Engineer: The target is a rhodanese-related sulfurtransferase from Hoeflea: MYWKQTRRQFLGAAAMLMITPHPAAASGLRDVTPRDAYEALETDPSIVVLDIRTPFEFKRGHIEGAINIDFYAKDFADRIMALEPGRTYVMYCHAGGRSHALMRAFTRTDFKDVMHIPAGFSGWRRERLPYVR

The starting nanobody, numbered sequentially along its chain, is: EVQLQASGGGLVQPGGSLRLSCAASGITVSDYVFSWYRQAPGKQREVVATIITASFAYYQDSVEGRFTISRDMAKNTVYLQMNSLKPEDTAVYFCNAVSLEDPSDEYWGQGTQVTVSS

The two are predicted to dock like this:
Amino acid sequence: MYWKQTRRQFLGAAAMLMITPHPAAASGLRDVTPRDAYEALETDPSIVVLDIRTPFEFKRGHIEGAINIDFYAKDFADRIMALEPGRTYVMYCHAGGRSHALMRAFTRTDFKDVMHIPAGFSGWRRERLPYVR
Amino acid sequence: EVQLQASGGGLVQPGGSLRLSCAASGITVSDYVFSWYRQAPGKQREVVATIITASFAYYQDSVEGRFTISRDMAKNTVYLQMNSLKPEDTAVYFCNAVSLEDPSDEYWGQGTQVTVSS
Repeated sequence: MYWKQTRRQFLGAAAMLMITPHPAAASGLRDVTPRDAYEALETDPSIVVLDIRTPFEFKRGHIEGAINIDFYAKDFADRIMALEPGRTYVMYCHAGGRSHALMRAFTRTDFKDVMHIPAGFSGWRRERLPYVR
Repeated sequence: EVQLQASGGGLVQPGGSLRLSCAASGITVSDYVFSWYRQAPGKQREVVATIITASFAYYQDSVEGRFTISRDMAKNTVYLQMNSLKPEDTAVYFCNAVSLEDPSDEYWGQGTQVTVSS
């Protein structure tokens, strides 16, 4: 409640110059809503969409442009570690269990910019966001 | 009822080895992400090893190359093989399981003491 008591106006150009540019701007290992992920994808076409569901789940519907790396495949770790760690990712599974496990692994790696959708593809569909087959 | 039974701790000299066991009942180990945590006196509990799948495990930097997490599906048990033990590995070790379907479904074992001392 108190946090909302006043909207702080942003200081002028000097305040912008005093804000240290961060080299991983708007980055980090973080949870996002399906809506926020969708808006990020609309803004930045360079974001890699990572779907860690099974091929069967993927074929029944997935986020447009997603690459599929099956969490249960014997080569899952090799394929994940072959990804470019410097890229920005949106990553999801069906309902958050598998993707949560991968996010824990990412804290031990060079991956620095991952938007995790804990609501998964099921949450994506609940928000009626666009998807492909 | 879900239970995780951790065992295998003990007193060893530096350079020695121990194998910790986490026997699971009420769940199947392949449906869960298993981790070993440790807590040294006066320190916060920290993760030392995690196994996500049969082929995907990761380790804290200080134990990588010395510790190996594995699982035996027939015995429904997760292991931590600890080699080249150092005094700084002295801690109470705990196993932890988090469901691959529901991350709020989490279980902890009782601790097993590991003491590395000459």

Analyst: Every structure and outcome here comes from computation, not measurement.

Engineer: The first round is L100F. The binder's L100, in CDR3, packs against target F71 and R98 and shares a backbone hydrogen bond with R98. How does the variant rank against the starting parent?

Analyst: Far below it in predicted binding, with no reliable placement on the target. A rigid aromatic ring may not fit where leucine does.

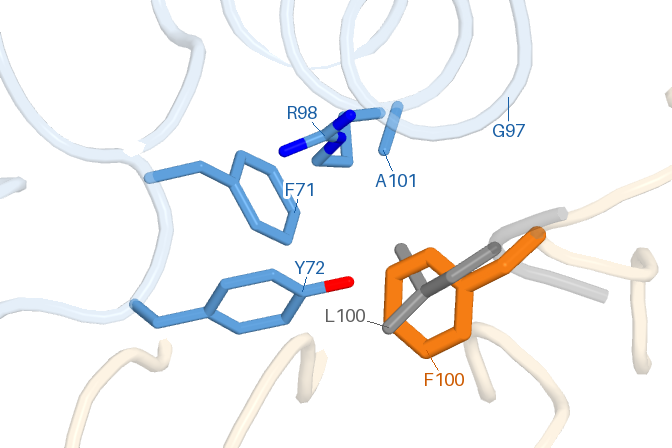
L100F near target F71, R98 and A101, with the old side chain gray, the new one orange and target residues blue. Only one of the repeated predictions is pictured each time, with dashes for its possible hydrogen bonds; the text follows the consensus of the predictions, so the two can differ.

Engineer: Does L100Y, replacing the same leucine, compromise recognition?

Analyst: Yes, severely, the prediction says. Again the binding position is uncertain. Tyrosine adds a hydroxyl but presumably shares phenylalanine's problem of shape.

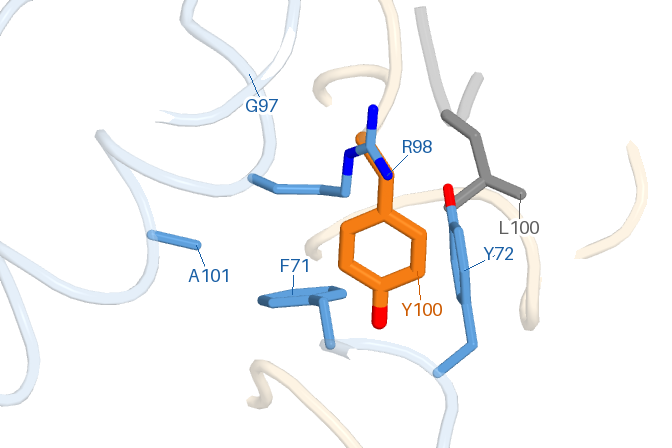
L100Y with target F71, Y72, G97, R98 and A101.

Engineer: Tighter or looser binding if that leucine gives way to arginine, L100R?

Analyst: Much looser, as modelled, with no dependable pose. Arginine is flexible, but it is long and would bring positive charge near target R98, probably a poor substitute for compact hydrophobic packing.

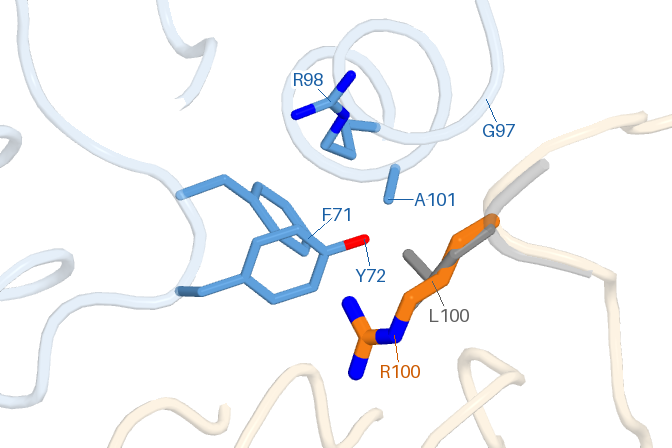
L100R laid onto the parent's pose, near target F71, R98 and A101.

Engineer: In CDR1, binder S35 hydrogen-bonds to target R104. Where does S35Y rank?

Analyst: Far above the parent in predicted binding, so it is carried forward. Tyrosine keeps the hydrogen bond and also packs against R104. Binder S55 gains packing on target K74, while binder Y58 loses its packing on R104. The likely benefit is that a ring offers arginine a broad surface that serine cannot.

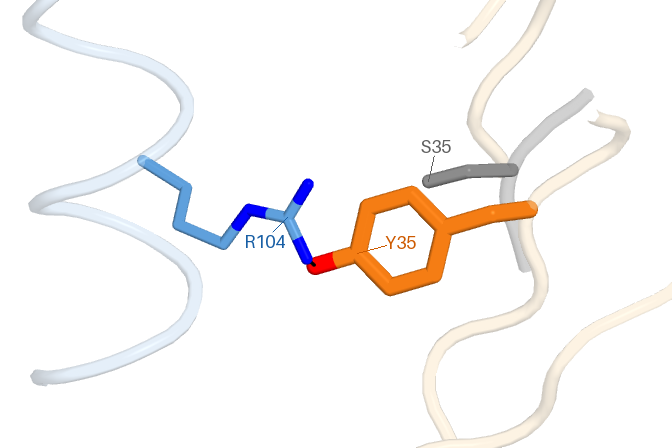
S35Y beside target R104.

Engineer: Next come S55N and F56W together, in CDR2. S55 touches target K74 and hydrogen-bonds to its backbone, while F56 rests on target F76 and A77. Does recognition suffer?

Analyst: No, it is predicted to improve, and this becomes the parent. The pose shifts. W56 keeps both contacts and also reaches target L102 and A105, while N55 only grazes K74 and binder I52 leaves target A101. The larger ring plausibly covers more of this hydrophobic helical surface, but neither mutation can be credited alone.

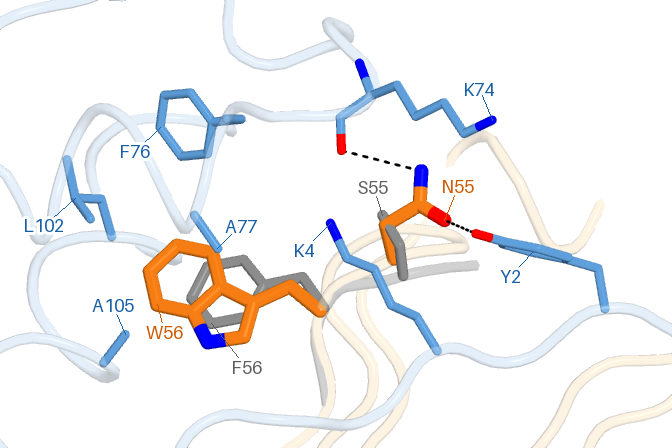
S55N and F56W, with the old binder laid onto the new pose, near target K74, F76, A77, L102 and A105.

Engineer: Binder V98 in CDR3 just brushes target H100. Tighter or looser with V98Q?

Analyst: Looser, by prediction, so valine stays. Glutamine does form a hydrogen bond to H100. Perhaps that fails to repay the cost of ordering a flexible side chain and stripping its water.

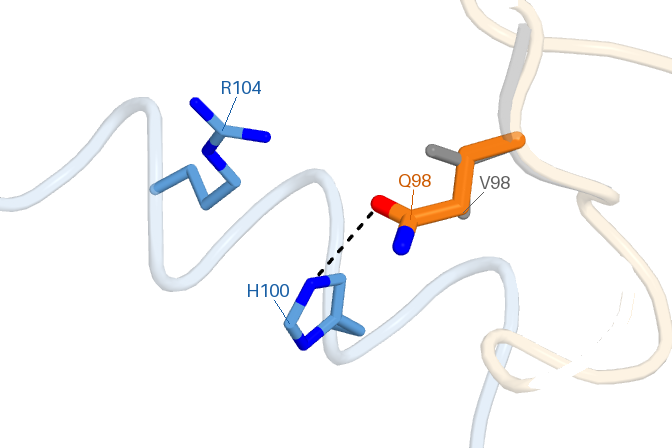
V98Q with target H100 and R104.

Engineer: Binder D102, also in CDR3, makes slight contact with target G97. How does D102E compare with the parent?

Analyst: Its predicted binding falls far below. E102 has no lasting target contact, although binder W56 gains target I80 and binder E101 forms a salt bridge with target R98. These contacts don't explain so large a drop. The shorter aspartate may help shape the loop.

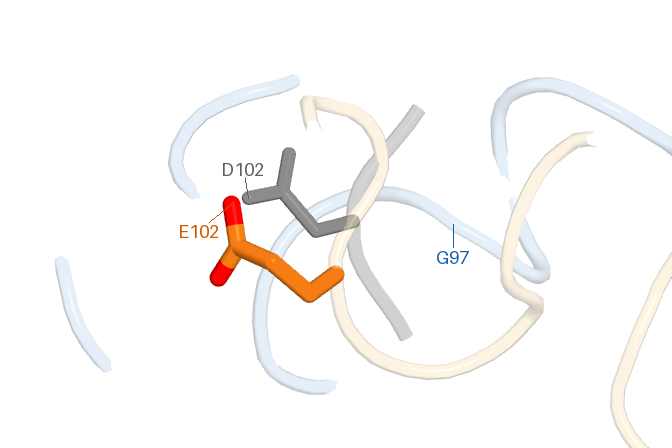
D102E near target G97.

Engineer: Binder S104, in the same loop, has no consistent contact with the target. Does S104R harm recognition?

Analyst: No, predicted recognition is about the same, and the parent stays. The arginine finds no stable partner on the target either, which probably explains the tolerance.

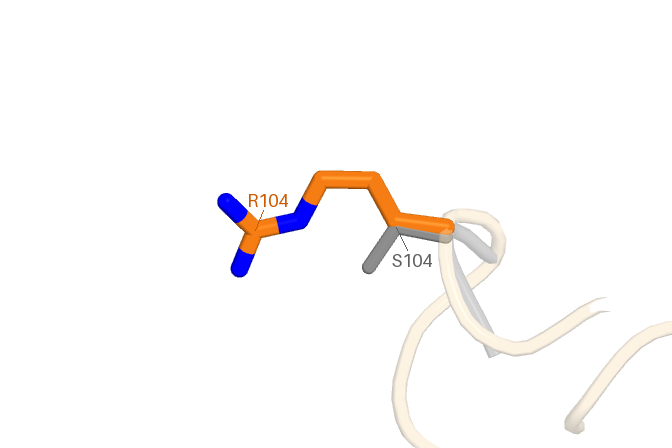
S104R, with no target residue close enough to draw.

Engineer: Binder V33 in CDR1 lightly touches target A101. Does V33A bind more tightly or more loosely?

Analyst: More tightly, in the prediction, making it the new parent. Alanine still only grazes A101, and the gains appear elsewhere. Binder I52 regains A101, W56 reaches target I80, and Y58 hydrogen-bonds to the backbone of target A105. A smaller side chain seems to let CDR2 settle against the helices.

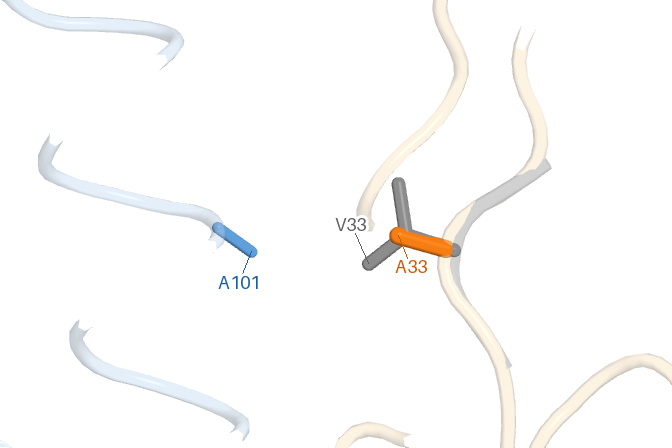
V33A beside target A101.

Engineer: Now Y58M with P103T. Besides that hydrogen bond, binder Y58 packs against target A105 and R108. Binder P103 lies against target G96, G97 and H100. Where does the pair rank?

Analyst: Below the parent in modelled binding, so neither is kept. Methionine retains the packing but loses the hydrogen bond. Threonine holds only H100, while binder D102 picks up target A95. Either loss could matter, and this round cannot separate them.

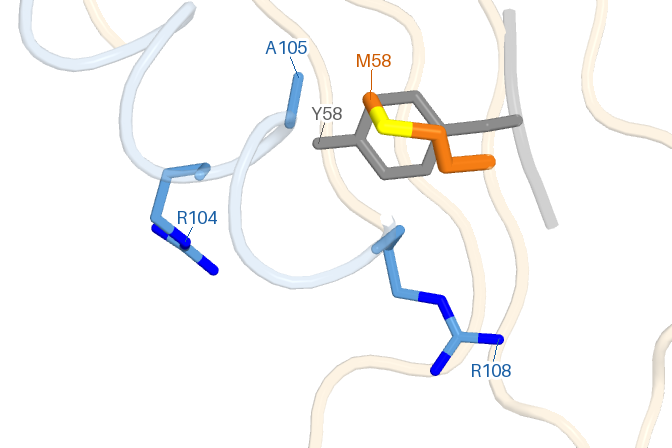
Y58M with target R104, A105 and R108.

Engineer: Does L100P impair recognition? The binder's leucine still packs against target F71 and R98, with its backbone bond to R98.

Analyst: Yes, a large loss is predicted, and no convincing pose emerges. Proline has less reach, restricts the backbone and lacks an amide hydrogen, so it could upset both packing and bonding. With the other replacements, this suggests the site needs leucine's particular shape.

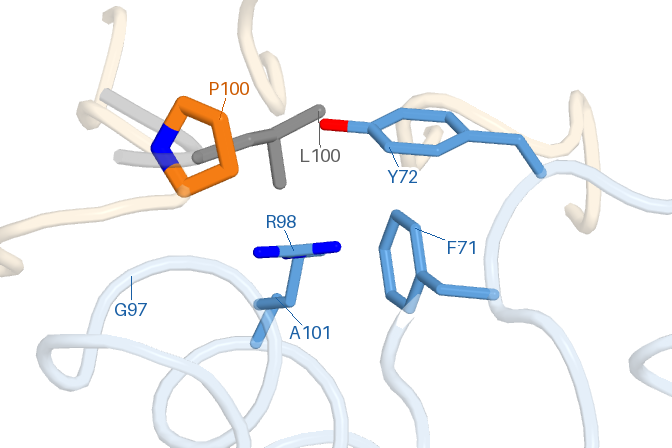
L100P laid onto the parent's pose, near target F71, G97 and R98.

Engineer: Y58F removes just the hydroxyl from the binder tyrosine that contacts target A105 and R108. Tighter or looser?

Analyst: Looser is the prediction, so tyrosine stays. The ring still packs against both, but the hydrogen bond to A105's backbone is gone, and binder W56 also loses A105. The hydroxyl probably anchors this part of CDR2.

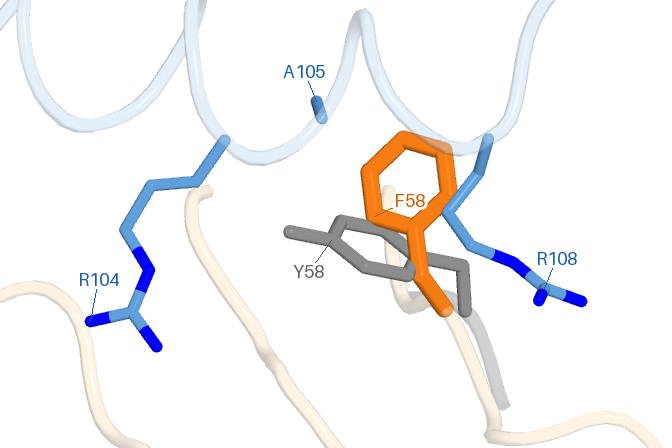
Y58F with target R104, A105 and R108.

Engineer: Binder S99 in CDR3 only skims target G97. How does S99R rank?

Analyst: Far below the parent in predicted binding, without a trustworthy pose. Serine's faint contact doesn't account for that. A long, charged side chain might disturb the loop right beside binder L100.

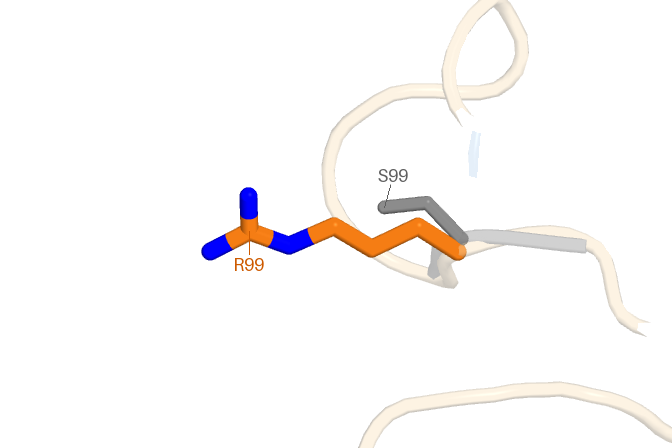
S99R, with no target residue close enough to draw.

Engineer: Is recognition compromised by Y58I, which replaces the binder tyrosine's contacts at target A105 and R108 with a branched side chain?

Analyst: Yes, it is computed to weaken, and the parent stands. Isoleucine packs against both residues, and binder I52 moves from target A101 to A105. Like methionine and phenylalanine, it cannot make tyrosine's hydrogen bond, the likely common shortfall.

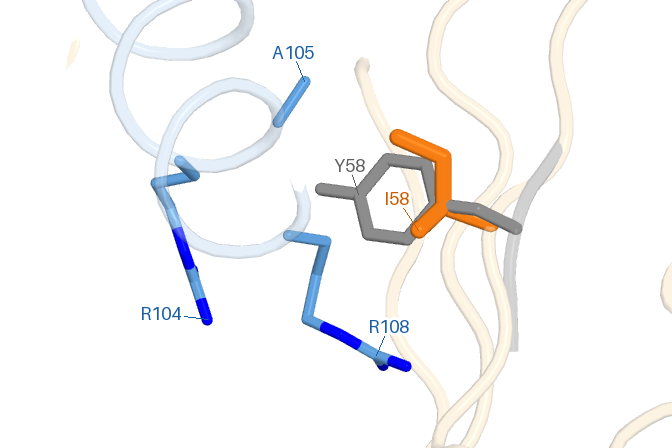
Y58I with target R104, A105 and R108.

Engineer: Binder A33 has just a light contact with target A101. Tighter or looser after A33K?

Analyst: The prediction is much looser, with no credible placement, so alanine stays. Lysine probably crowds a spot where alanine already outdoes valine, and it would put positive charge near target R104.

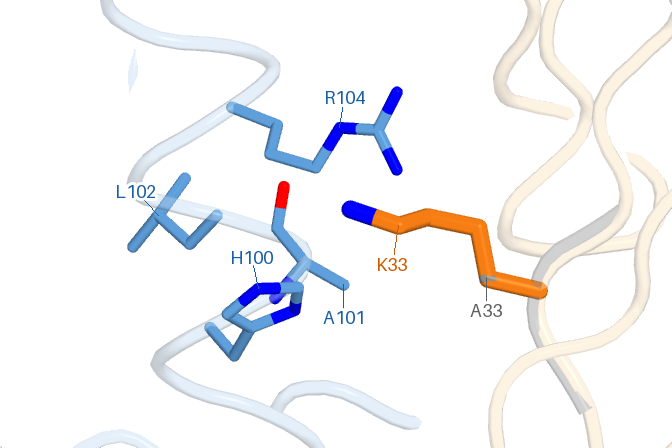
A33K laid onto the parent's pose, near target H100, A101, L102 and R104.

Engineer: Which design comes out best, and what does this target want?

Analyst: The best carries V33A, S35Y, S55N and F56W. Its interface is confidently modelled and its predicted binding is far better than at the start: EVQLQASGGGLVQPGGSLRLSCAASGITVSDYAFYWYRQAPGKQREVVATIITANWAYYQDSVEGRFTISRDMAKNTVYLQMNSLKPEDTAVYFCNAVSLEDPSDEYWGQGTQVTVSS

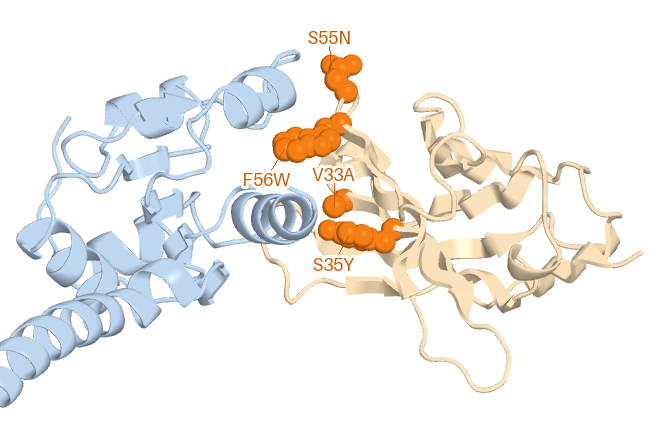
The final complex, with the target pale blue, the binder pale orange and side chains that differ from the start as orange spheres.

Analyst: The predictions favor aromatic side chains against the target's helices. In this final model, binder Y35 packs against target R104 while framework Y37 hydrogen-bonds to it. Binder W56 covers target F76, A77, I80, L102 and A105. Y58 packs against target A105 and R108 and appears to need its hydroxyl. A small residue at binder position 33 seems to leave room for these contacts and for I52 on target A101.

Along the target's loops, they favor leucine at binder position 100, against target F71 and R98. Binder T53 also meets F71, N55 and E101 bond to the backbones of target K74 and G97 respectively, and P103 lies against target G96, G97 and H100.

They disfavor aromatics, arginine or proline at binder position 100, long positive side chains at 33 and 99, glutamine at 98 and glutamate at 102. A new hydrogen bond or salt bridge alone does not ensure better predicted binding, and residues that hardly touch the target can still matter greatly.